The surface this nanobody covers on YkuD, an L,D-transpeptidase from Bacillales, is made mostly of loops, with many lysines and arginines set among hydrophobic and polar side chains. Every structure and outcome here comes from a model's prediction rather than an experiment.

Target sequence: MKWILSLLLMLPLWPLQVQAQPQSVKPGDPFIIINKANNKLAFIDDNEVKEILPVGTGKSQELTPEGIFTVKVKAVNPYYRKKNIPGGDPRNPLGSRWIGFDARNTDGRIYGIHGTNQPSSIGKYISNGCVRMHKSDVERLYEKVPIGTKVLITISNEDFKTLAKKNGAIK

Starting nanobody: QVQLQESGGGLVQAGGSLRLSCAASGSSFSDYYNGWYRQAPGKQREFVAISDDEYNYYAGSVKGRFTISRDNAKNTVYLQMNSLEPEDTAVYYCNVHDVDDSYWGQGTQVTVSA

Predicted starting complex, target first:
């Protein structure tokens, strides 16, 4: 009976230690960096910066959360539930794509990267938390971003290659 | 054109409870995401909770202690705050927003004494 207790003590510690990795992004993984300092999004893949695209972000710093998040939900022509606007309707402020992430412990249905029916808002601090993109940009990004992709949202003076290296997406 | 008024703040001892209310005029809460934020002296305003009608989400520091709810018939959102700690001391702000519009209340003070 005493030897069974010794085996149980070793098993619970082993799995927990494997999960203590501080960075979850590896070189060559798809990775998104949004820099609120210049309202640009970088798409990182294949160990390089693939694209740098303009975005619209929150009116104030606390509206667009900073941190590292995970893409949880994707939708083509998302339904806008708050105003009952169908996907594909010109009045739909989400535009043609939704790439939702788990900011603030949400499940990808509140915070996301999406299109817009107001393209003049791109490059400005005018959203209420989400990240807005031009239609063609979000459609192209959507095709390259699988569920599970990490998203860094930050304020930085560093360029995207440096940010990607610091976060492990580029060697 | 939405106006928000918070109420229910006050002084409470650690471990105590408060219920904040946020009444809206000019539009229905059902047209918006509803949220609570707070600001301690000398700090930036920080997220507390948000609701999308079906689901409620909380900052890690308040999860399990705070509950957001609403009464659409009264056009009012609530924040039930239990097991209060001195670190919860702040001005609490109600927010409503959708993709295009955002409105804030003037705030209500919550002070938690040791």
């Amino acid at each position: 009976m005493k030897w069974i207790l010794s085996l149980l003590l070793m098993l619970p510690l082993w799995p927990l230690q494997v999960q203590a990795q501080p960075q979850s992004v590896k070189p060559g993984d798809p990775f998104i960096i949004i820099n609120k300092a210049n309202n640009k999004l970088a798409f990182i893949d294949d160990n390089e910066v693939k694209e740098i695209l303009p975005v619209g972000t929150g009116k104030s710093q606390e509206l667009t959360p900073e941190g590292i998040f995970t893409v949880k939900v994707k939708a083509v022509n998302p339904y806008y539930r708050k105003k009952n606007i169908p996907g594909g309707d010109p009045r739909n402020p989400l535009g043609s794509r939704w790439i939702g992430f788990d900011a603030r412990n949400t499940d990808g249905r509140i915070y996301g990267i999406h299109g817009t029916n107001q393209p003049s808002s791109i490059g400005k601090y005018i959203s209420n938390g989400c990240v807005r993109m031009h239609k063609s940009d979000v459609e192209r990004l959507y095709e390259k971003v699988p569920i599970g992709t990490k998203v860094l949202i930050t304020i930085s003076n560093e360029d995207f290659k440096t940010l990607a290296k610091k976060n492990g997406a580029i060697k | 054109q939405v106006q928000l008024q918070e109420s229910g703040g006050g002084l409470v001892q650690a471990g105590g409870s408060l219920r904040l209310s946020c009444a809206a005029s000019g539009s229905s809460f059902s047209d918006y995401y509803n949220g609570w934020y707070r600001q301690a002296p000398g700090k930036q305003r920080e997220f507390v909770a948000i609701s999308d009608d079906e689901y409620n989400y909380y900052a890690g520091s308040v999860k399990g202690r705070f509950t957001i709810s609403r009464d659409n018939a009264k056009n009012t959102v609530y924040l039930q705050m239990n097991s209060l700690e001195p670190e919860d001391t702040a001005v609490y702000y109600c927010n409503v927003h959708d993709v295009d519009d955002s409105y804030w209340g003037q705030g209500t003070q919550v002070t938690v004494s040791a």

Numbering is sequential along each chain, not an antibody scheme. Each step alters the best design so far, the incumbent, and its substitutions carry forward only if they improve on it.

Step 1 makes Asp53Pro and Tyr55Trp in the binder's CDR2 loop. Asp53 forms a salt bridge with target Lys82, while Tyr55 has no steady partner. In terms of predicted binding, the pair is a large setback. The model cannot place this binder reliably; losing the charge or constraining the loop with proline may be responsible.

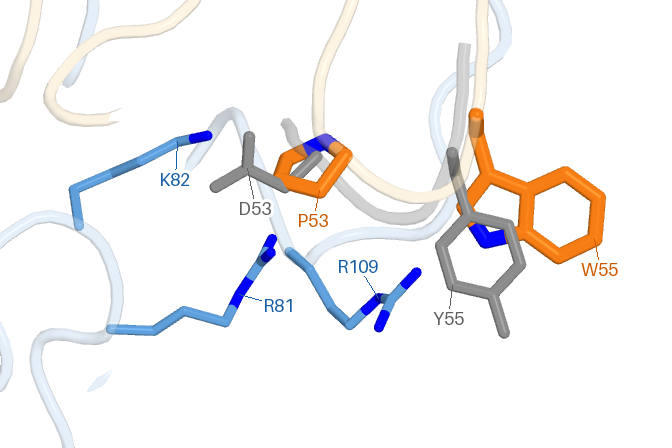
Asp53Pro and Tyr55Trp, with old side chains gray, new ones orange, and target Arg81, Lys82 and Arg109 blue. Each close-up shows one of several predicted models, with close polar atoms joined by dashes; the description keeps to bonds found in a majority of the models.

Step 2 combines Tyr57Arg in CDR2 with Ser102Glu in CDR3. Tyr57 rests against target Asn105, Thr106 and Ile110, and Ser102 grazes target Lys59 and Asn128. As I read the prediction, this is a loss for binding. No dependable pose emerges, though arginine plausibly suits this basic surface poorly.

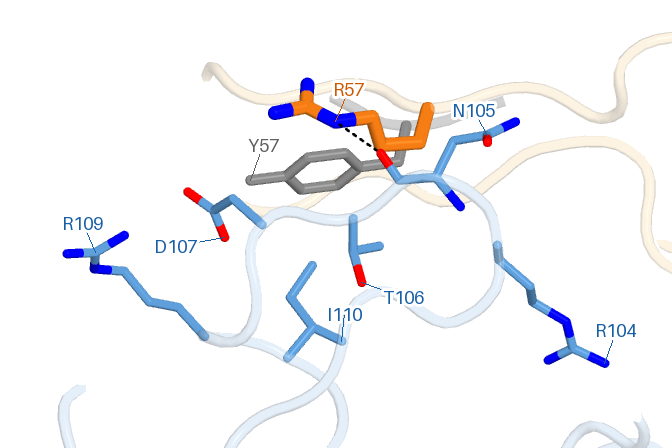
Tyr57Arg with target Arg104, Asn105, Thr106 and Ile110.

Step 3 pairs Tyr55Leu, at a position without steady contacts, with Ser102Asn, where serine brushes target Lys59 and Asn128. Relative to the incumbent, this makes a better predicted binder, and both substitutions carry forward. Leu55 remains free, but Asn102 packs against and hydrogen-bonds to target Asn128, and binder Asp52 gains salt bridges to target Arg81 and Lys82. The amide's longer reach may help, although neither substitution is tested alone.

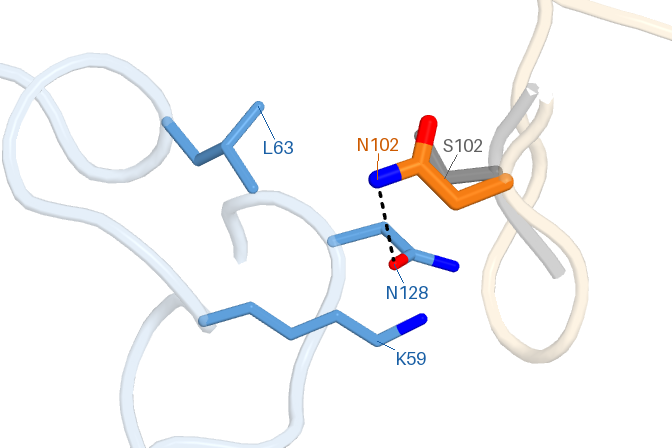
Ser102Asn with target Lys59, Leu63 and Asn128.

Step 4 makes Asp98Tyr in CDR3. The aspartate hydrogen-bonds to target Tyr80, pairs with Lys83 and has a backbone hydrogen bond with Asn128. The sequence containing it is predicted to bind far more loosely once tyrosine takes its place. The pose becomes uncertain, probably because a bulky neutral ring cannot replace a compact carboxylate.

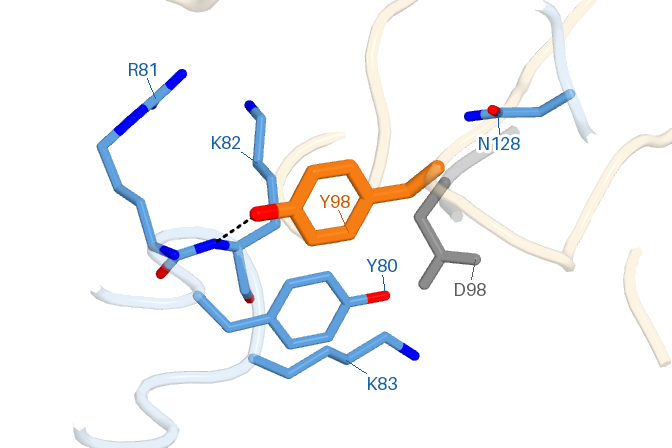
Asp98Tyr with target Tyr80, Lys83 and Asn128.

Step 5 tries Asp98Ala at that same position, alongside Tyr33Asn in CDR1, where the ring lies against target Lys82 and Ile110. Under these substitutions, modelled binding is worse. Ala98 keeps only the backbone bond, Asn33 trades packing for a hydrogen bond to target Lys82, and binder Asp52 loses its salt bridges. The new bond apparently cannot repay these losses.

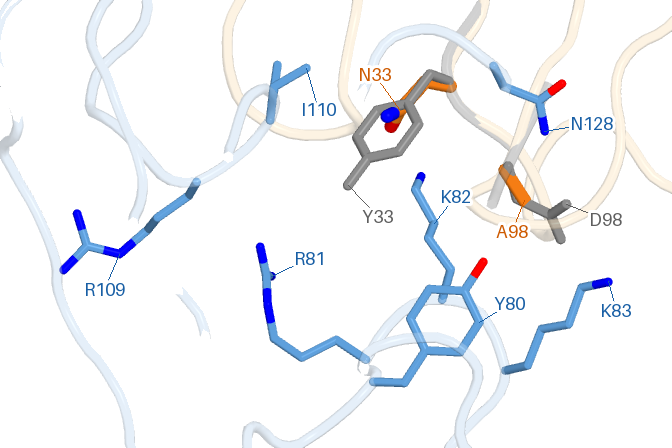
Asp98Ala and Tyr33Asn with target Tyr80, Lys82, Lys83 and Ile110.

Step 6 makes Asp52Tyr and Asp98Val. Asp52 pairs with target Arg81 and Lys82 and touches Ile110, while Asp98 engages target Tyr80, Lys83 and Asn128. In terms of computed binding, this falls far behind the incumbent. There is no trustworthy pose to inspect, but removing two acids from a basic patch is a likely cause.

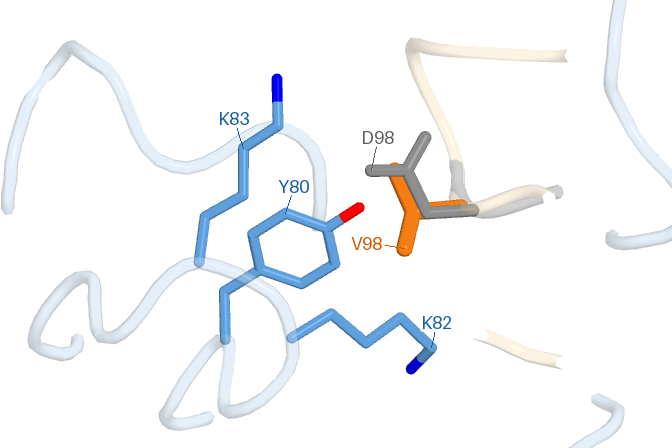
Asp98Val with target Tyr80, Lys82 and Lys83.

Step 7 makes Val99Ile in CDR3. Valine sits against target Tyr80 and Pro93, with backbone hydrogen bonds to Tyr80, Asn128 and Arg132. The way I see it, this is a non-event for predicted binding, so valine stays. Isoleucine keeps those contacts and also reaches target Leu94, which seems to add little.

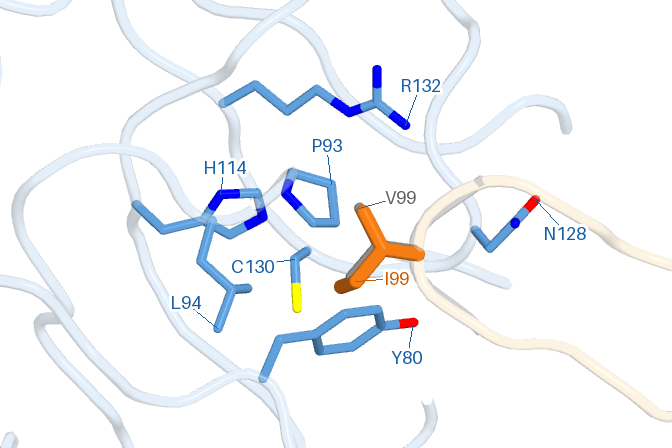
Val99Ile with target Tyr80, Pro93 and Leu94.

Step 8 makes Asn102Asp, replacing the amide that touches and hydrogen-bonds to target Asn128. Relative to the incumbent, the nanobody is expected to be a poorer binder. Asp102 leaves Asn128 for a salt bridge with target Lys59, and binder Asp52 loses its bridge to target Lys82. A new ion pair may be worth less than the contacts it displaces.

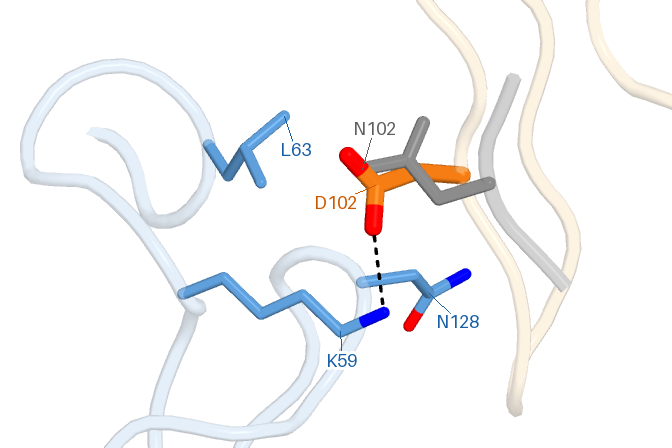
Asn102Asp with target Lys59, Leu63 and Asn128.

Step 9 combines Ile50Phe and Asp52Lys in CDR2. Ile50 lightly contacts target Ile110 and Tyr111, and Asp52 bridges target Arg81 and Lys82. The resulting sequence is predicted to bind much more loosely. The model finds no convincing arrangement; lysine probably repels the basic pair, and phenylalanine may add crowding.

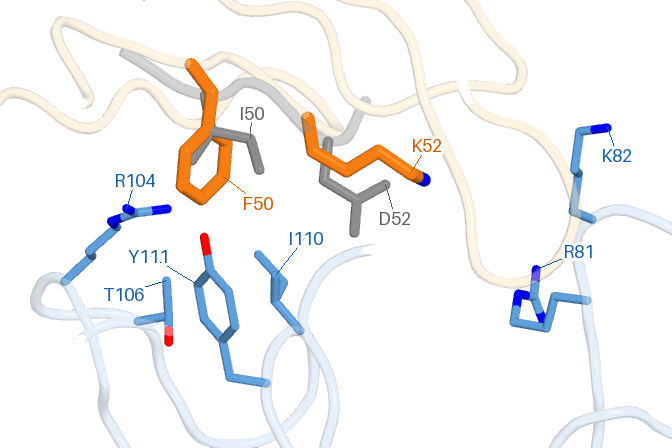
Ile50Phe and Asp52Lys with target Arg81, Lys82, Ile110 and Tyr111.

Step 10 makes Tyr57Thr, replacing the ring that lies on target Asn105, Thr106 and Ile110. Under this substitution, predicted binding is far better, giving a new incumbent. Thr57 still touches Asn105 and Thr106 and hydrogen-bonds to the backbone of target Arg104. Binder Tyr33 gains a bond to the backbone of target Arg109, and binder Ile50 settles against target Ile110 and Tyr111. The smaller side chain seems to let its neighbours seat more closely.

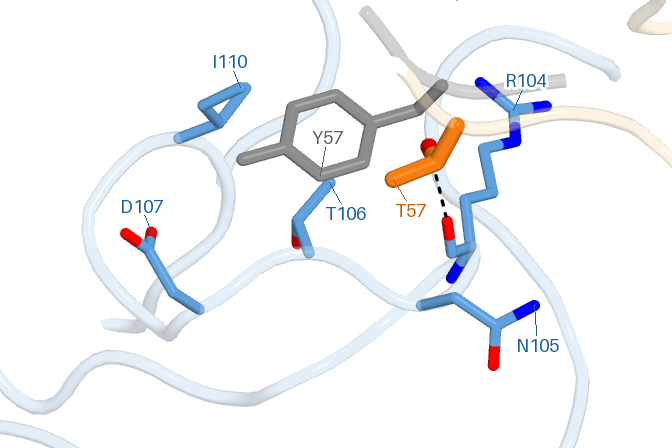
Tyr57Thr with target Arg104, Asn105, Thr106 and Ile110.

Step 11 makes Tyr32Phe and Asp52Ser. Tyr32, in CDR1, has a backbone hydrogen bond with target Lys82, and Asp52 pairs with target Arg81 and Lys82. I read the prediction as a large loss for binding. Phe32 keeps its bond, but Ser52 merely skims target Ile110. Binder Glu54 picks up Arg81, apparently without making up for the lost bridges, though the missing tyrosine hydroxyl could also matter.

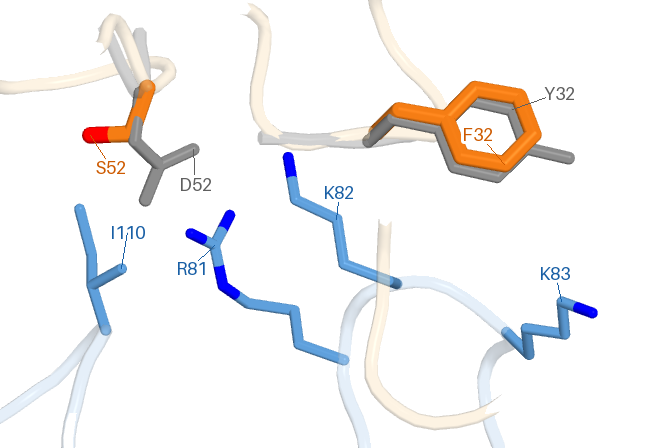
Asp52Ser and Tyr32Phe with target Arg81, Lys82 and Ile110.

Step 12 changes the same two partners of target Lys82, with Tyr32Leu and Asp52Glu. In terms of modelled binding, this is a long way backward, and the pose is unresolved. Glutamate preserves the charge, so its extra length, the loss of the ring at 32, or both may be responsible.

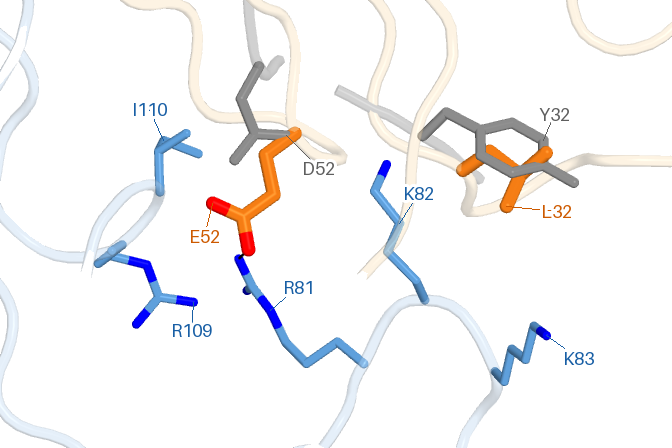
Asp52Glu and Tyr32Leu with target Arg81, Lys82 and Ile110.

Step 13 makes Tyr32Trp alone, at the residue with the backbone bond to target Lys82. Relative to the incumbent, this gives a far poorer predicted binder. That bond survives, but binder Tyr33, Ile50 and Asp98 lose contacts with target Arg109, Ile110 and Lys82, respectively. Despite new contacts elsewhere, the larger ring may disturb how the loops sit.

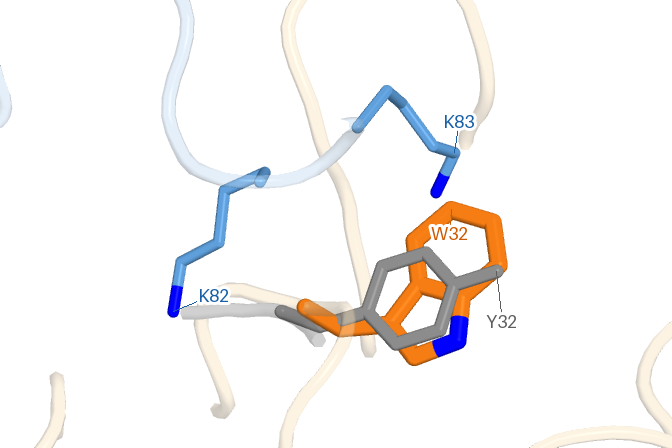
Tyr32Trp with target Lys82 and Lys83.

Step 14 combines Val99Thr and Asn102Tyr. Val99 now nestles against target Tyr80, Pro93 and Leu94, and Asn102 against target Asn128. The sequence containing both substitutions is computed to bind far more loosely. Thr99 keeps the packing and Tyr102 adds a hydrogen bond to target Lys59, but binder residues 99 and 101 lose their backbone bonds with Asn128. A polar group on a hydrophobic patch, or bulk at 102, may shift CDR3.

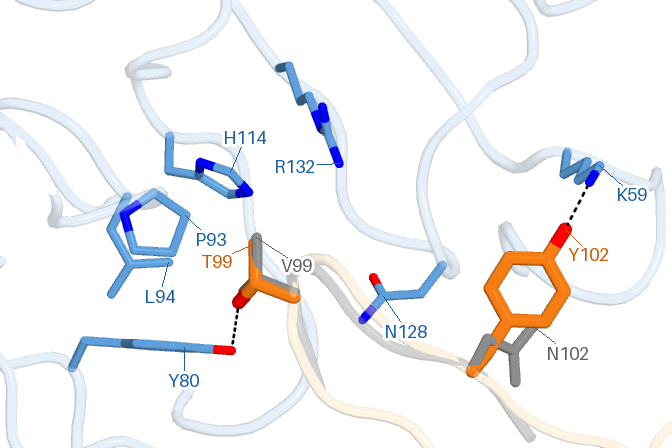
Val99Thr and Asn102Tyr with target Lys59, Tyr80, Pro93 and Asn128.

Step 15 pairs Glu54Asp with Val99Ile. Glu54 has no steady partner in the incumbent, while Val99 contacts target Tyr80, Pro93, Leu94, Asn128 and Arg132. Under this pair, predicted binding is better, and both carry forward. Asp54 also lacks a partner, and Ile99 keeps the packing but loses the backbone bond to Arg132. The contacts do not explain the gain; Val99Ile alone was neutral, but in an earlier incumbent.

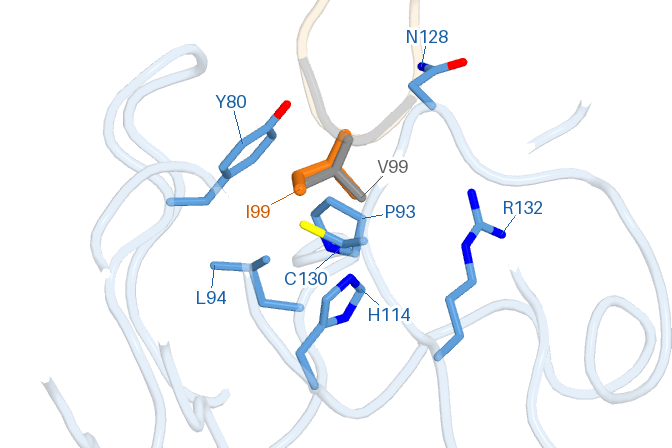
Val99Ile with target Tyr80, Pro93, Leu94 and Arg132.

Step 16 makes His97Phe and Asp101Glu in CDR3. His97 leans on target Asn128, while Asp101 pairs with target Lys83 and has a backbone bond with Asn128. In terms of predicted binding, this is neither a gain nor a loss, so the incumbent stands. Both replacements preserve these contacts, suggesting some tolerance for similar side chains.

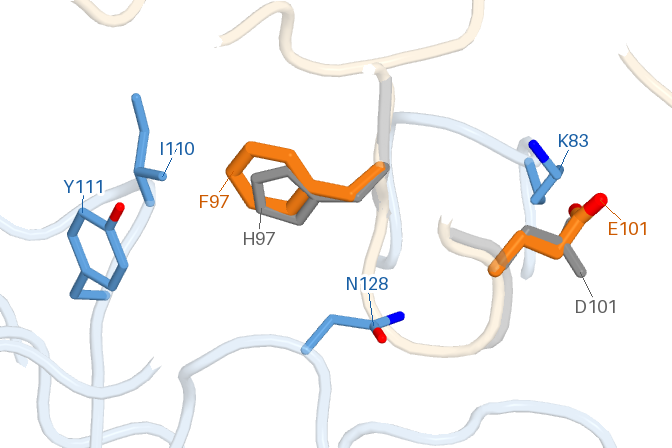
Asp101Glu and His97Phe with target Lys83 and Asn128.

The best design overall comes from step 15 and carries Glu54Asp, Tyr55Leu, Tyr57Thr, Val99Ile and Ser102Asn. It is predicted to bind far better than the start, with a confidently modelled interface.

Final nanobody: QVQLQESGGGLVQAGGSLRLSCAASGSSFSDYYNGWYRQAPGKQREFVAISDDDLNTYAGSVKGRFTISRDNAKNTVYLQMNSLEPEDTAVYYCNVHDIDDNYWGQGTQVTVSA

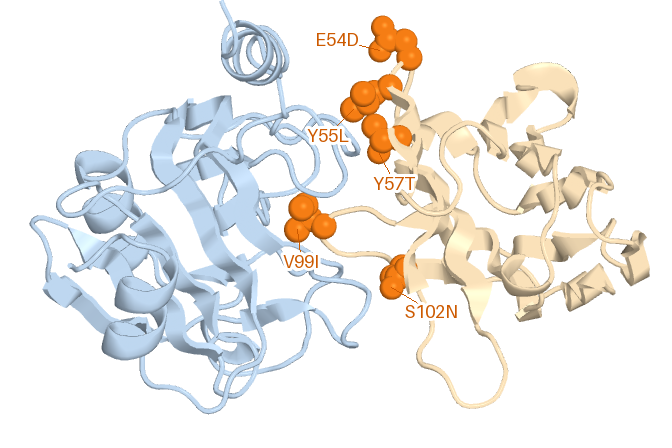
The final complex, with the target pale blue, the binder pale orange, and side chains that differ from the start as orange spheres.

Against this target, the predictions favor acids facing the basic stretch from Arg81 to Lys83, supplied by binder Asp52, Asp53, Asp98 and Asp101, with glutamate tolerated at 101. They favor compact threonine at binder position 57, beside target Arg104 and Asn105; valine or isoleucine at 99, against target Tyr80, Pro93 and Leu94; and neutral asparagine at 102, beside target Asn128. Binder Tyr32 and Tyr33 are best retained. Framework Tyr37, Gln44, Arg45, Phe47 and Trp104 contact target Gln61 to Leu63 and Arg104, but remain untested.

The predictions discourage removing the binder's aspartates at 52, 53 or 98, although only 98 is tested alone. They also weigh against tryptophan at 32, an acid at 102, and changes that cost CDR3 its backbone hydrogen bonds with target Asn128.